Redesigning an antibody Fv against a glyoxalase-family protein from Pseudomonadota

The target is a glyoxalase/bleomycin resistance protein/dioxygenase from Pseudomonadota, and the sequence shown may be one domain of a longer protein. Members of this superfamily share a common fold, and many are metal-dependent enzymes. The binder is an antibody Fv, a VH paired with a VL. Each chain is numbered sequentially from its first residue, so the numbers follow no antibody scheme.

Target sequence: MKYSVSIDVPDLAKGIAFYTDVFGVQEVARPIDVYAVLRGSGGQAFGIIQKPEGSEPAPETDDRRHYTRHWTPVHMDIEVDDFDATLDRLTAAGGTVEQVFDMENRPKTAFCADPFGNGFCLMETRD

The site combines strands and loops. The strand residues are S6, Q26 to A29, Y35, V37, R39, A45 to G47, I49 and Q50; the loop residues are S4, R30 to V34, K51 and P57. Much of this surface is nonpolar, with I32, V34, V37, I49 and A45 exposed to the binder. Charge is sparse: R30, R39 and K51 are positive, E27 and D33 negative. The stretch from V28 to P31 also offers backbone groups that can hydrogen-bond.

Starting binder, VH then VL: VH: EVQLLESGGGLVQPGGSLRLSCAASGFTPFNYLSSWVRQAPGKGLEWVSAIFNDQTLMYYADSVKGRFTISRDNSKNTLYLQMNSLRAEDTAVYYCAKTGLIIADEIFWGQGTLVTVSS VL: DIQMTQSPSSLSASVGDRVTITCRASQSITIALNWYQQKPGKAPKLLIYAADNLQSGVPSRFSGSGSGTDFTLTISSLQPEDFATYYCQQFYRVPWTFGQGTKVEIK

The two are predicted to dock like this:
């Protein structure tokens, strides 16, 4: 089984800038002008795709794309080496830190959101 | 199993038209960037056109812009290439291809259909 | 448009030889380069994607390297089934241009 992750954003340049500034991922291709491929240091790739605000997410639905914060039953867990520095870059780049879990003798974890309403968990790398 | 089957090739005079079809099986219509690639006899591969299904965005090589139109029918899972104002240099085997959206690590090719443009 | 230049255009080699094919882009394409093998009358077959990733089902004697403008496909020990034409293609941005091809022939 193979799978991939694509992140919808209202503006491609802003989407690329957020993930590159916060996580140090690199844009490795823009095969078409609304889709970019980013790659992390671990070799994982994911897509950023421009989908306009108010566009249809699926055929035969009344739903529209909105880039406000919302909860969904699926999210990414992102492990980083420099947790505190990443939170600082996240906030500076327009992301939101919603809750931080900083327990003694445990890796740090935070609930976060990108500026486009997508929630994710930030996790300190474990040793 | 993933399969791509081209049809619609043949012999046509300069200035004529043909419509190529590419029927897909084993795909969903939303997960791939669909394209046409051609190969003139004894020559290399040339990218011709692509379509992004989700937003109906179309892209063309300069050599075919204004003469060729890529389209799709999601209900039939079929890709089309309408070729107008054909020229001798359009003579080639035309392949359809489908590429996954992440780092192009997945690409599927049809068997090709021959288009011959000759007086 | 990004131009892709392959070298050599053709080569002759014996079974067991190490074969090296290069591809140069007219501007940086980062790692957005695929390598294909094509045999006469057949569609191209993906060998290497994103410069250095071996496609599933491709023998480990094939490898890719490079980034930016200069890329290499290597066959460490040529086998009888490897006599074919090889193409690079950039997917950094449309148009997704190919190199002109390298024909590998039996010596």
């Amino acid at each position: 089984m193979k799978y991939s992750v694509s992140i919808d954003v209202p503006d491609l340049a802003k989407g690329i800038a957020f993930y590159t500034d916060v996580f140090g991922v690199q844009e490795v291709a823009r095969p078409i002008d609304v889709y970019a491929v980013l790659r992390g240091s671990g070799g994982q790739a994911f897509g950023i795709i421009q989908k306009p605000e108010g566009s249809e997410p699926a055929p035969e639905t009344d739903d529209r794309r909105h880039y406000t914060r919302h909860w969904t039953p699926v999210h990414m867990d992102i492990e980083v080496d420099d947790f505190d520095a990443t939170l600082d870059r996240l906030t500076a780049a327009g992301g939101t830190v919603e809750q931080v879990f900083d327990m003694e003798n445990r890796p740090k974890t935070a609930f976060c959101a990108d500026p486009f309403g997508n929630g994710f968990c930030l996790m300190e790398t474990r040793d | 199993e993933v399969q791509l089957l081209e049809s619609g090739g043949g012999l046509v005079q300069p200035g004529g038209s043909l419509r190529l079809s590419c029927a897909a099986s084993g795909f969903t219509p939303f997960n791939y960037l669909s394209s046409w690639v051609r190969q003139a006899p004894g020559k290399g591969l040339e990218w011709v056109s692509a379509i992004f299904n989700d937003q109906t965005l179309m892209y063309y090589a300069d050599s075919v812009k204004g003469r060729f139109t890529i389209s799709r029918d999601n209900s039939k899972n079929t890709l089309y290439l309408q070729m107008n104002s054909l020229r001798a240099e359009d003579t080639a085997v035309y392949y359809c291809a489908k590429t996954g959206l992440i780092i192009a690590d997945e690409i599927f090719w049809g068997q090709g259909t021959l288009v011959t443009v000759s007086s | 448009d990004i131009q892709m230049t392959q070298s050599p255009s053709s080569l002759s080699a014996s079974v067991g030889d190490r074969v090296t094919i290069t591809c140069r882009a007219s501007q940086s394409i980062t790692i957005a380069l695929n390598w294909y093998q094509q045999k006469p009358g057949k569609a191209p077959k993906l060998l290497i994607y994103a410069a250095d990733n071996l496609q599933s089902g491709v023998p480990s004697r094939f490898s890719g390297s490079g980034s930016g403008t200069d890329f290499t496909l290597t066959i460490s020990s040529l086998q009888p089934e490897d006599f074919a034409t090889y193409y690079c293609q950039q997917f950094y941005r449309v148009p997704w241009t190919f190199g002109q091809g390298t024909k590998v022939e039996i010596k």

The complexes are models, and the effects on binding are predictions from scoring those modelled interfaces; nothing here was measured. Each mutant is compared with the baseline, meaning the best design at that point.

The first mutant carries VH I102→L, in CDR-H3. In the baseline, I102 sits against target S4, Y35, A45, F46 and G47, and its backbone hydrogen-bonds to Y35. Predicted binding is improved, and L102 joins the baseline. The leucine keeps S4, Y35, A45 and F46, gives up G47 and the backbone hydrogen bond, and gains V37, while neighbouring VH L101 now reaches I32. Leucine is the same size as isoleucine but branches differently, so a better nonpolar fit may outweigh the lost hydrogen bond.

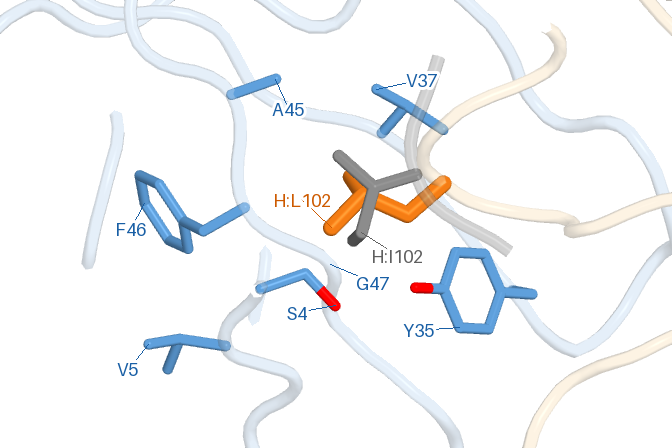
Close-up of VH I102→L, with the old side chain gray, the new one orange and target residues S4, V5, Y35, V37, A45, F46 and G47 blue. Each close-up shows one of several predicted models, with close polar atoms joined by dashes; the text counts only contacts that most of the models share.

Next come two mutations in CDR-L3 together, VL F91→V plus VL Y92→F. F91 lies near target A29 and P31. Y92 rests on V28 and A29, and its backbone pairs with that of R30. This mutant falls far behind in the prediction, so the baseline stands. Yet V91 remains near the same two residues, and F92 keeps every contact listed for Y92; the one recorded loss is between VH L101 and I32. The contacts don't account for so large a drop. The smaller side chain at 91 and the missing hydroxyl at 92 are both candidates, and this pair can't separate them.

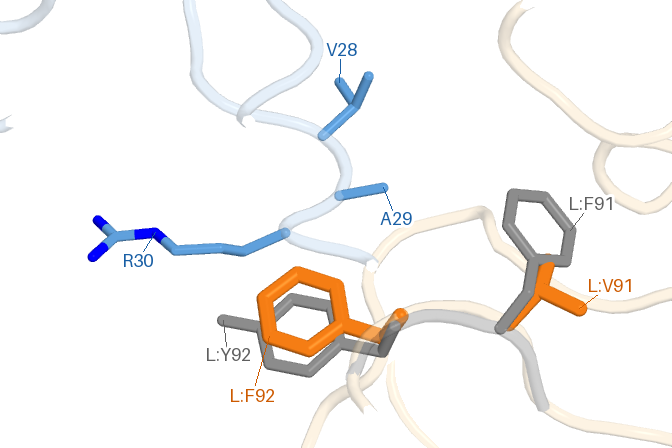
Close-up of VL F91→V and Y92→F, with target residues V28, A29 and R30.

In CDR-L1, the mutation VL T30→L replaces a small polar residue with a larger nonpolar one. T30 touches target V28, and its side chain hydrogen-bonds to the V28 backbone. Predicted affinity falls, and T30 stays. L30 still touches V28 but cannot make that hydrogen bond, and VL Y92 loses its own contact with V28. The likely reason is the unreplaced hydrogen bond: extra nonpolar bulk does not make up for it.

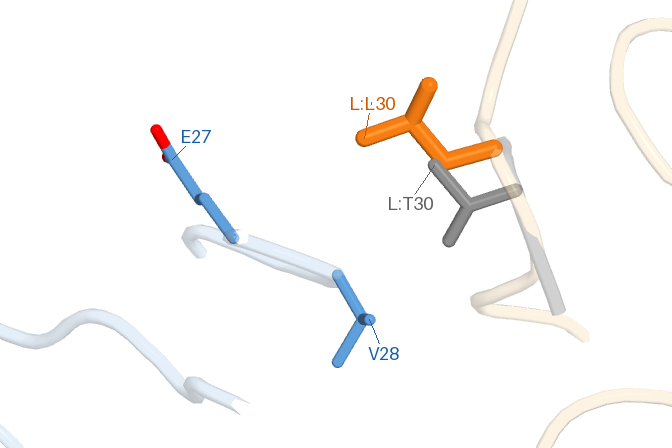
Close-up of VL T30→L, with target residues E27 and V28.

The next mutant returns to CDR-H3 with VH I103→M, beside the leucine adopted earlier. I103 sits at the edge of the interface, close to target Y3 and S4 but without a firm contact. The mutation is predicted to strengthen binding, and M103 is carried forward. It now makes contact with A45, though the salt bridge between VH D105 and target K2 disappears. Methionine is longer and more flexible than isoleucine, which probably lets it use the nonpolar surface around A45.

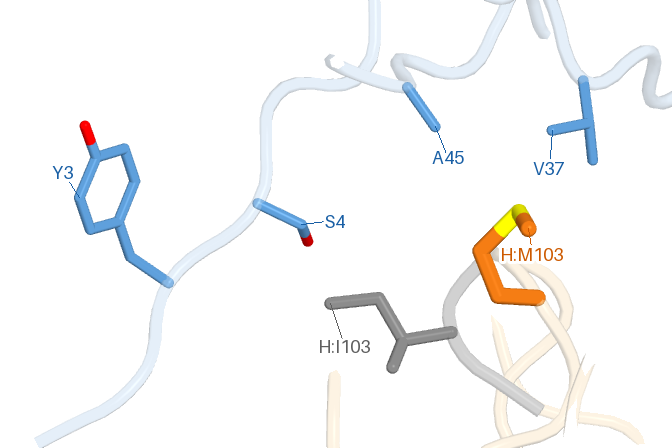
Close-up of VH I103→M, with target residues Y3, S4, V37 and A45.

VL I31→D puts a negative charge in CDR-L1. The isoleucine lies against target V28 and the R39 side chain, so an acid here could pair with the arginine. Predicted binding is reduced, and I31 is kept. D31 does form a salt bridge with R39, but its contact with V28 is gone. On the heavy chain, N31 loses its hydrogen bond to S6 and its contact with Y35, and L101 loses I32. One new charge pair apparently doesn't repay the lost nonpolar contact.

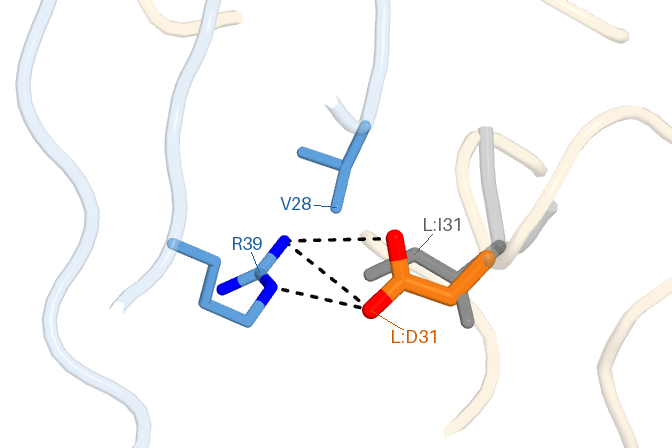
Close-up of VL I31→D, with target residues V28 and R39.

Two VL mutations follow, T30→N in CDR-L1 plus R93→G in CDR-L3. T30 has the same role as before, touching V28 and hydrogen-bonding to its backbone, while R93 only comes near R30 and P31. The mutant comes out behind in the prediction and is not adopted. N30 sits near Q26 and E27 without a firm contact, and the hydrogen bond to V28 is lost. G93 stays about where R93 was. Elsewhere, VL F91 loses A29, and VH N31 loses S6 and Y35. Asparagine is polar, but in this model it doesn't replace what threonine did; that may explain the drop, though a share from R93→G can't be excluded.

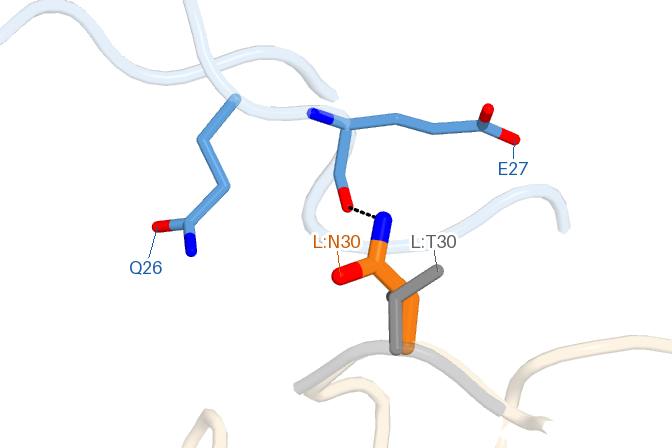
Close-up of VL T30→N, with the old binder laid onto the new pose and target residues Q26 and E27.

Another pair spans both chains: VH F30→R in CDR-H1 plus VL F91→W in CDR-L3. VH F30 is merely close to target K51, and VL F91 touches A29. Predicted affinity is higher, and both mutations enter the baseline. W91 covers V28, A29 and P31, while R30 has only a loose approach to P57. VH M103 gains V37, and the hydrogen bond from VH Y59 moves from the D33 side chain to the D33 backbone. The larger aromatic at VL 91 is the more visible change and perhaps the main cause, but the two mutations were never separated.

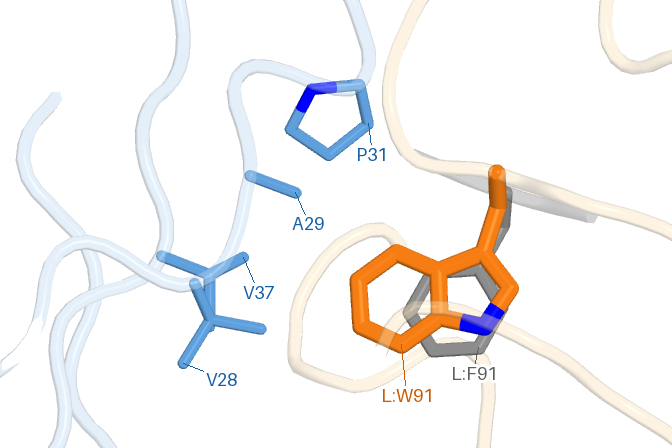
Close-up of VL F91→W, with target residues V28, A29, P31 and V37.

The next mutant joins VH Y59→F, in CDR-H2, to VL A32→L, in CDR-L1. Y59 touches target I32 and D33 and hydrogen-bonds to the D33 backbone; A32 is only near V28 and A29. Predicted binding is greatly reduced, and neither mutation is kept. F59 holds I32 but loses D33 altogether. L32 gains A29, yet VH M103 loses both V37 and A45, and VH F52 loses V34. Removing the tyrosine hydroxyl removes the hydrogen bond, a plausible part of the damage, but the bulkier L32 may contribute too.

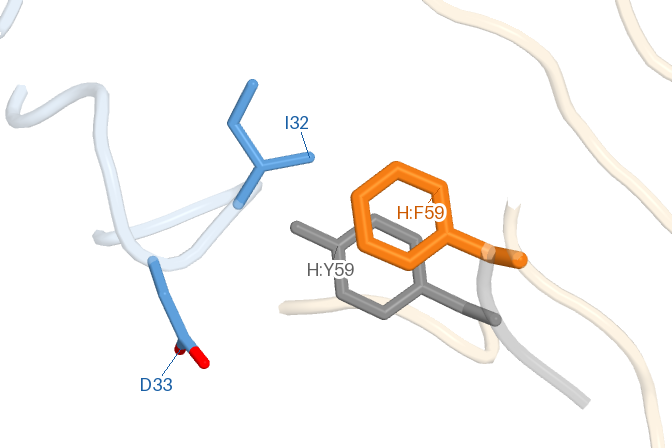
Close-up of VH Y59→F, with target residues I32 and D33.

VL W96→V shrinks a large aromatic in CDR-L3. W96 lies against target P31, and its side chain hydrogen-bonds to the P31 backbone. The mutation is predicted to weaken binding, so W96 remains. V96 has no steady contact with the target. VH L101 picks up P31 and VH L102 picks up S4, but VH M103 loses V37. Valine is too small to cover what tryptophan covered and has no side-chain group to hydrogen-bond, which fits the result.

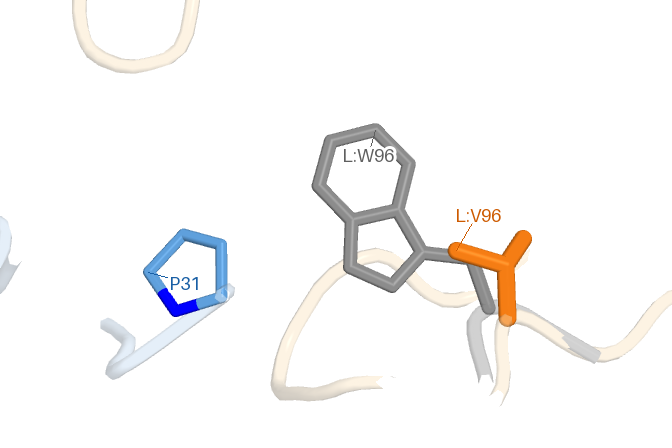
Close-up of VL W96→V, with target residue P31.

VL I29→V trims one carbon from a CDR-L1 residue that lies near target V28 without a firm contact. Predicted affinity is essentially unchanged, and the baseline keeps I29. V29 sits in much the same place, with no recorded gain or loss elsewhere. A small change in size at a position that hardly meets the target would be expected to matter little.

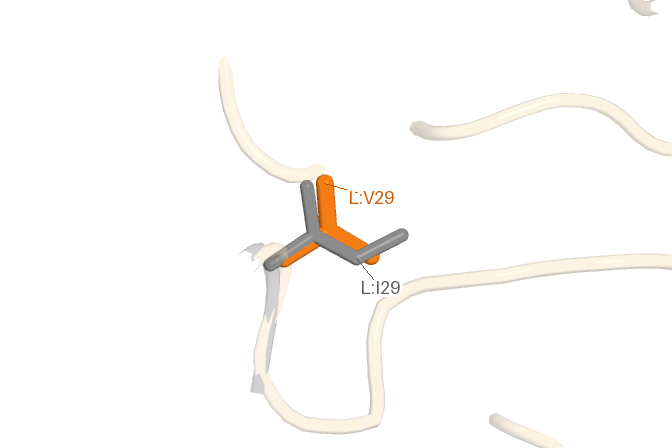
Close-up of VL I29→V, where no target residue is close enough to be drawn.

In CDR-H2, VH Q55→Y exchanges a polar side chain for an aromatic one that also carries a hydroxyl. Q55 hydrogen-bonds through its side chain to the backbone of target Q50. The prediction puts this mutant level with the baseline, which is left as it is. Y55 keeps the bond to Q50, adds one to the K51 backbone, and touches V34, K51 and P52. Why these extra contacts bring no predicted gain is not clear from the model.

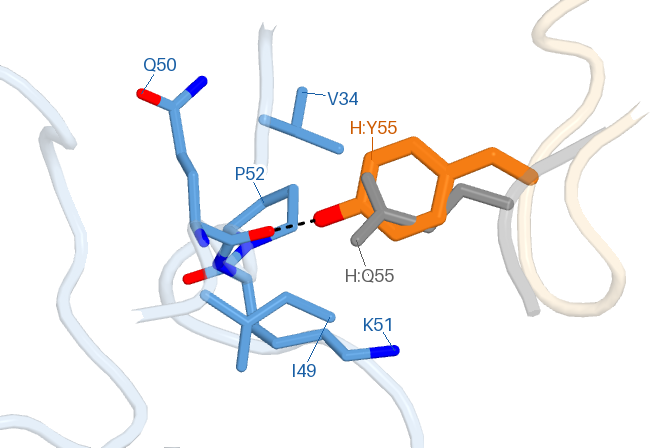
Close-up of VH Q55→Y, with target residues V34, I49, Q50, K51 and P52.

VH F52→R places a positive charge in the middle of CDR-H2. F52 covers a nonpolar patch of the target formed by I32, V34 and I49. The mutant is predicted to bind less well, and F52 stays. R52 loses all three contacts and ends up close to K51, which has the same charge. VH N31 also loses Y35, and the Y59 hydrogen bond returns to the D33 side chain. Repulsion from K51 and the loss of nonpolar cover both point the same way.

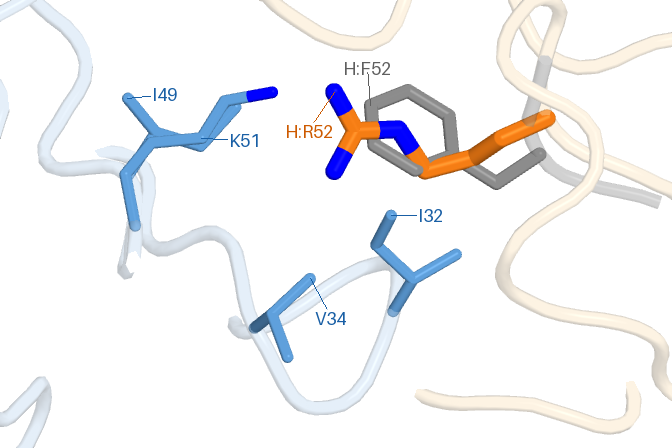
Close-up of VH F52→R, with target residues I32, V34, I49 and K51.

VH F52→L tests the same position with a side chain that is nonpolar but not aromatic. The phenylalanine it replaces covers I32, V34 and I49. Here too the mutant comes out behind in the prediction, and the baseline holds. L52 keeps I32 only. VL V94 gains a contact with I32 but loses its backbone pairing with P31. Leucine is smaller than phenylalanine, so it probably leaves part of the patch uncovered.

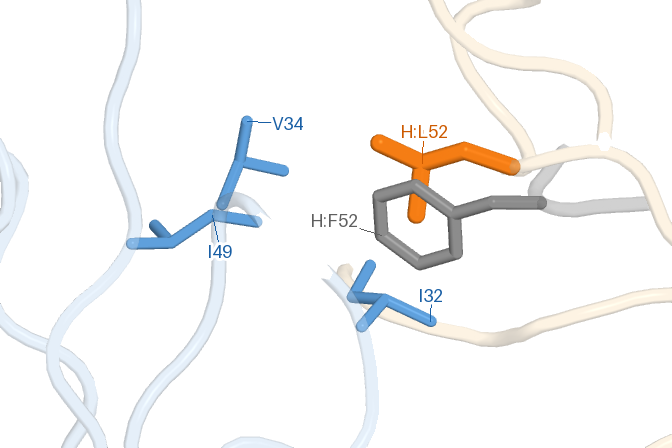
Close-up of VH F52→L, with target residues I32, V34 and I49.

VH F52→Y keeps the aromatic ring and adds a hydroxyl, against the same three target residues. Predicted binding is about the same, and F52 is retained. Y52 touches I32, V34 and I49 just as F52 does, and gains no recorded hydrogen bond. The shared ring probably explains the match, with the hydroxyl neither helping nor hurting noticeably.

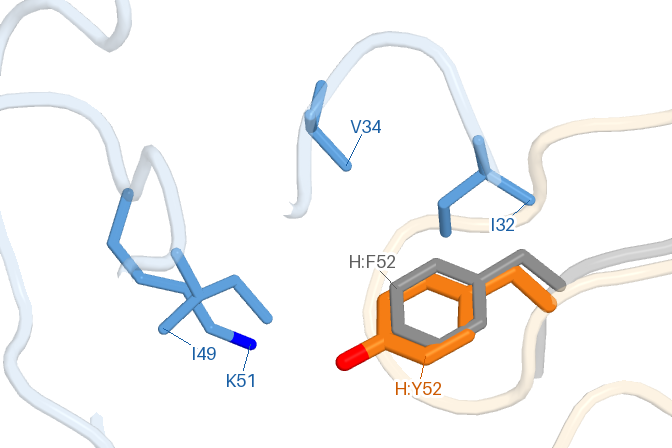
Close-up of VH F52→Y, with target residues I32, V34, I49 and K51.

VH Y59→F appears again, now with VL I31→E. Y59 touches I32 and D33 and hydrogen-bonds to the D33 backbone, while I31 rests on V28. Predicted affinity drops sharply, and the baseline is unchanged. F59 again keeps I32 and loses D33. E31 holds V28 and forms a salt bridge with R39, and VH M103 loses V37. The lost polar contact with D33 is a likely contributor, but the buried cost of a charge at VL 31 could be another.

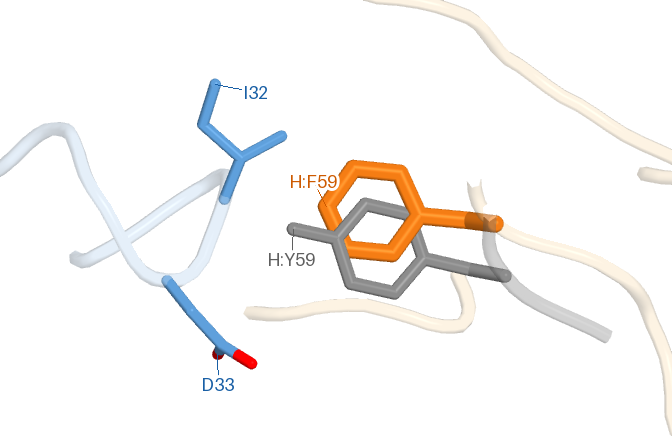
Close-up of VH Y59→F, with target residues I32 and D33.

That was the last mutant, and the best design is the baseline reached with the VH F30→R plus VL F91→W pair. It differs from the start by VH F30→R, I102→L and I103→M and by VL F91→W, and its predicted binding is far better than the starting design's.

Final binder, VH then VL: VH: EVQLLESGGGLVQPGGSLRLSCAASGFTPRNYLSSWVRQAPGKGLEWVSAIFNDQTLMYYADSVKGRFTISRDNSKNTLYLQMNSLRAEDTAVYYCAKTGLLMADEIFWGQGTLVTVSS VL: DIQMTQSPSSLSASVGDRVTITCRASQSITIALNWYQQKPGKAPKLLIYAADNLQSGVPSRFSGSGSGTDFTLTISSLQPEDFATYYCQQWYRVPWTFGQGTKVEIK

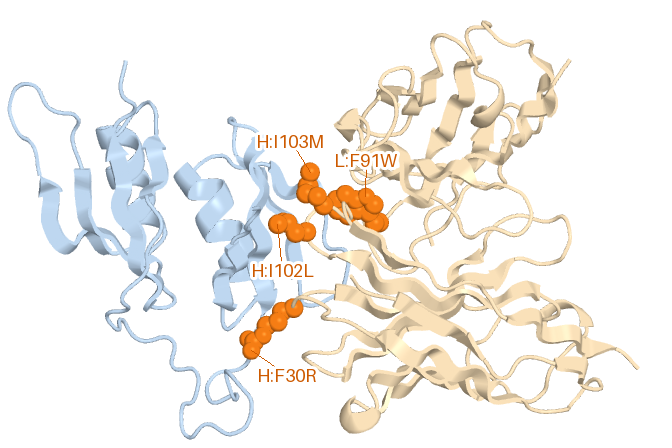
The whole final complex, with the target pale blue, the binder pale orange and the side chains that differ from the start shown as orange spheres.

What the predictions favor for this target is a broad nonpolar interface held in place by a few well-placed hydrogen bonds. In CDR-H2, VH 52 needs an aromatic side chain over I32, V34 and I49: phenylalanine and tyrosine score alike, while leucine and arginine both lose ground. Tyrosine is the safer choice at VH 59, where it meets I32 and D33; both mutants with phenylalanine fell far behind, although each carried a second mutation. VH 55 accepts glutamine or tyrosine. In CDR-H3, leucine at 102 and methionine at 103 suit the nonpolar surface around V37, A45 and F46.

On the light chain, threonine at VL 30 is worth keeping for its hydrogen bond to the V28 backbone, since leucine did worse, as did asparagine in a paired mutant. VL 31 favors isoleucine: aspartate was worse alone and glutamate far worse beside VH Y59→F, even though both reached R39. Tryptophan at VL 96 covers P31 and should not be cut down to valine. A large aromatic at VL 91 looks favorable against V28, A29 and P31, but tryptophan was tried only with VH F30→R, and valine only with VL Y92→F. VL 29 tolerates isoleucine or valine.

Other contacts in the final model were never tested by mutation, among them the salt bridge from VH D54 to K51 and the contact of VH L57 with V34; keeping them is prudent rather than proven. The main things to avoid are a positive charge near K51 at VH 52, small side chains where an aromatic covers the nonpolar surface, and giving up a hydrogen bond or nonpolar contact for a new salt bridge. More contacts do not guarantee a better prediction, as VH Q55→Y shows.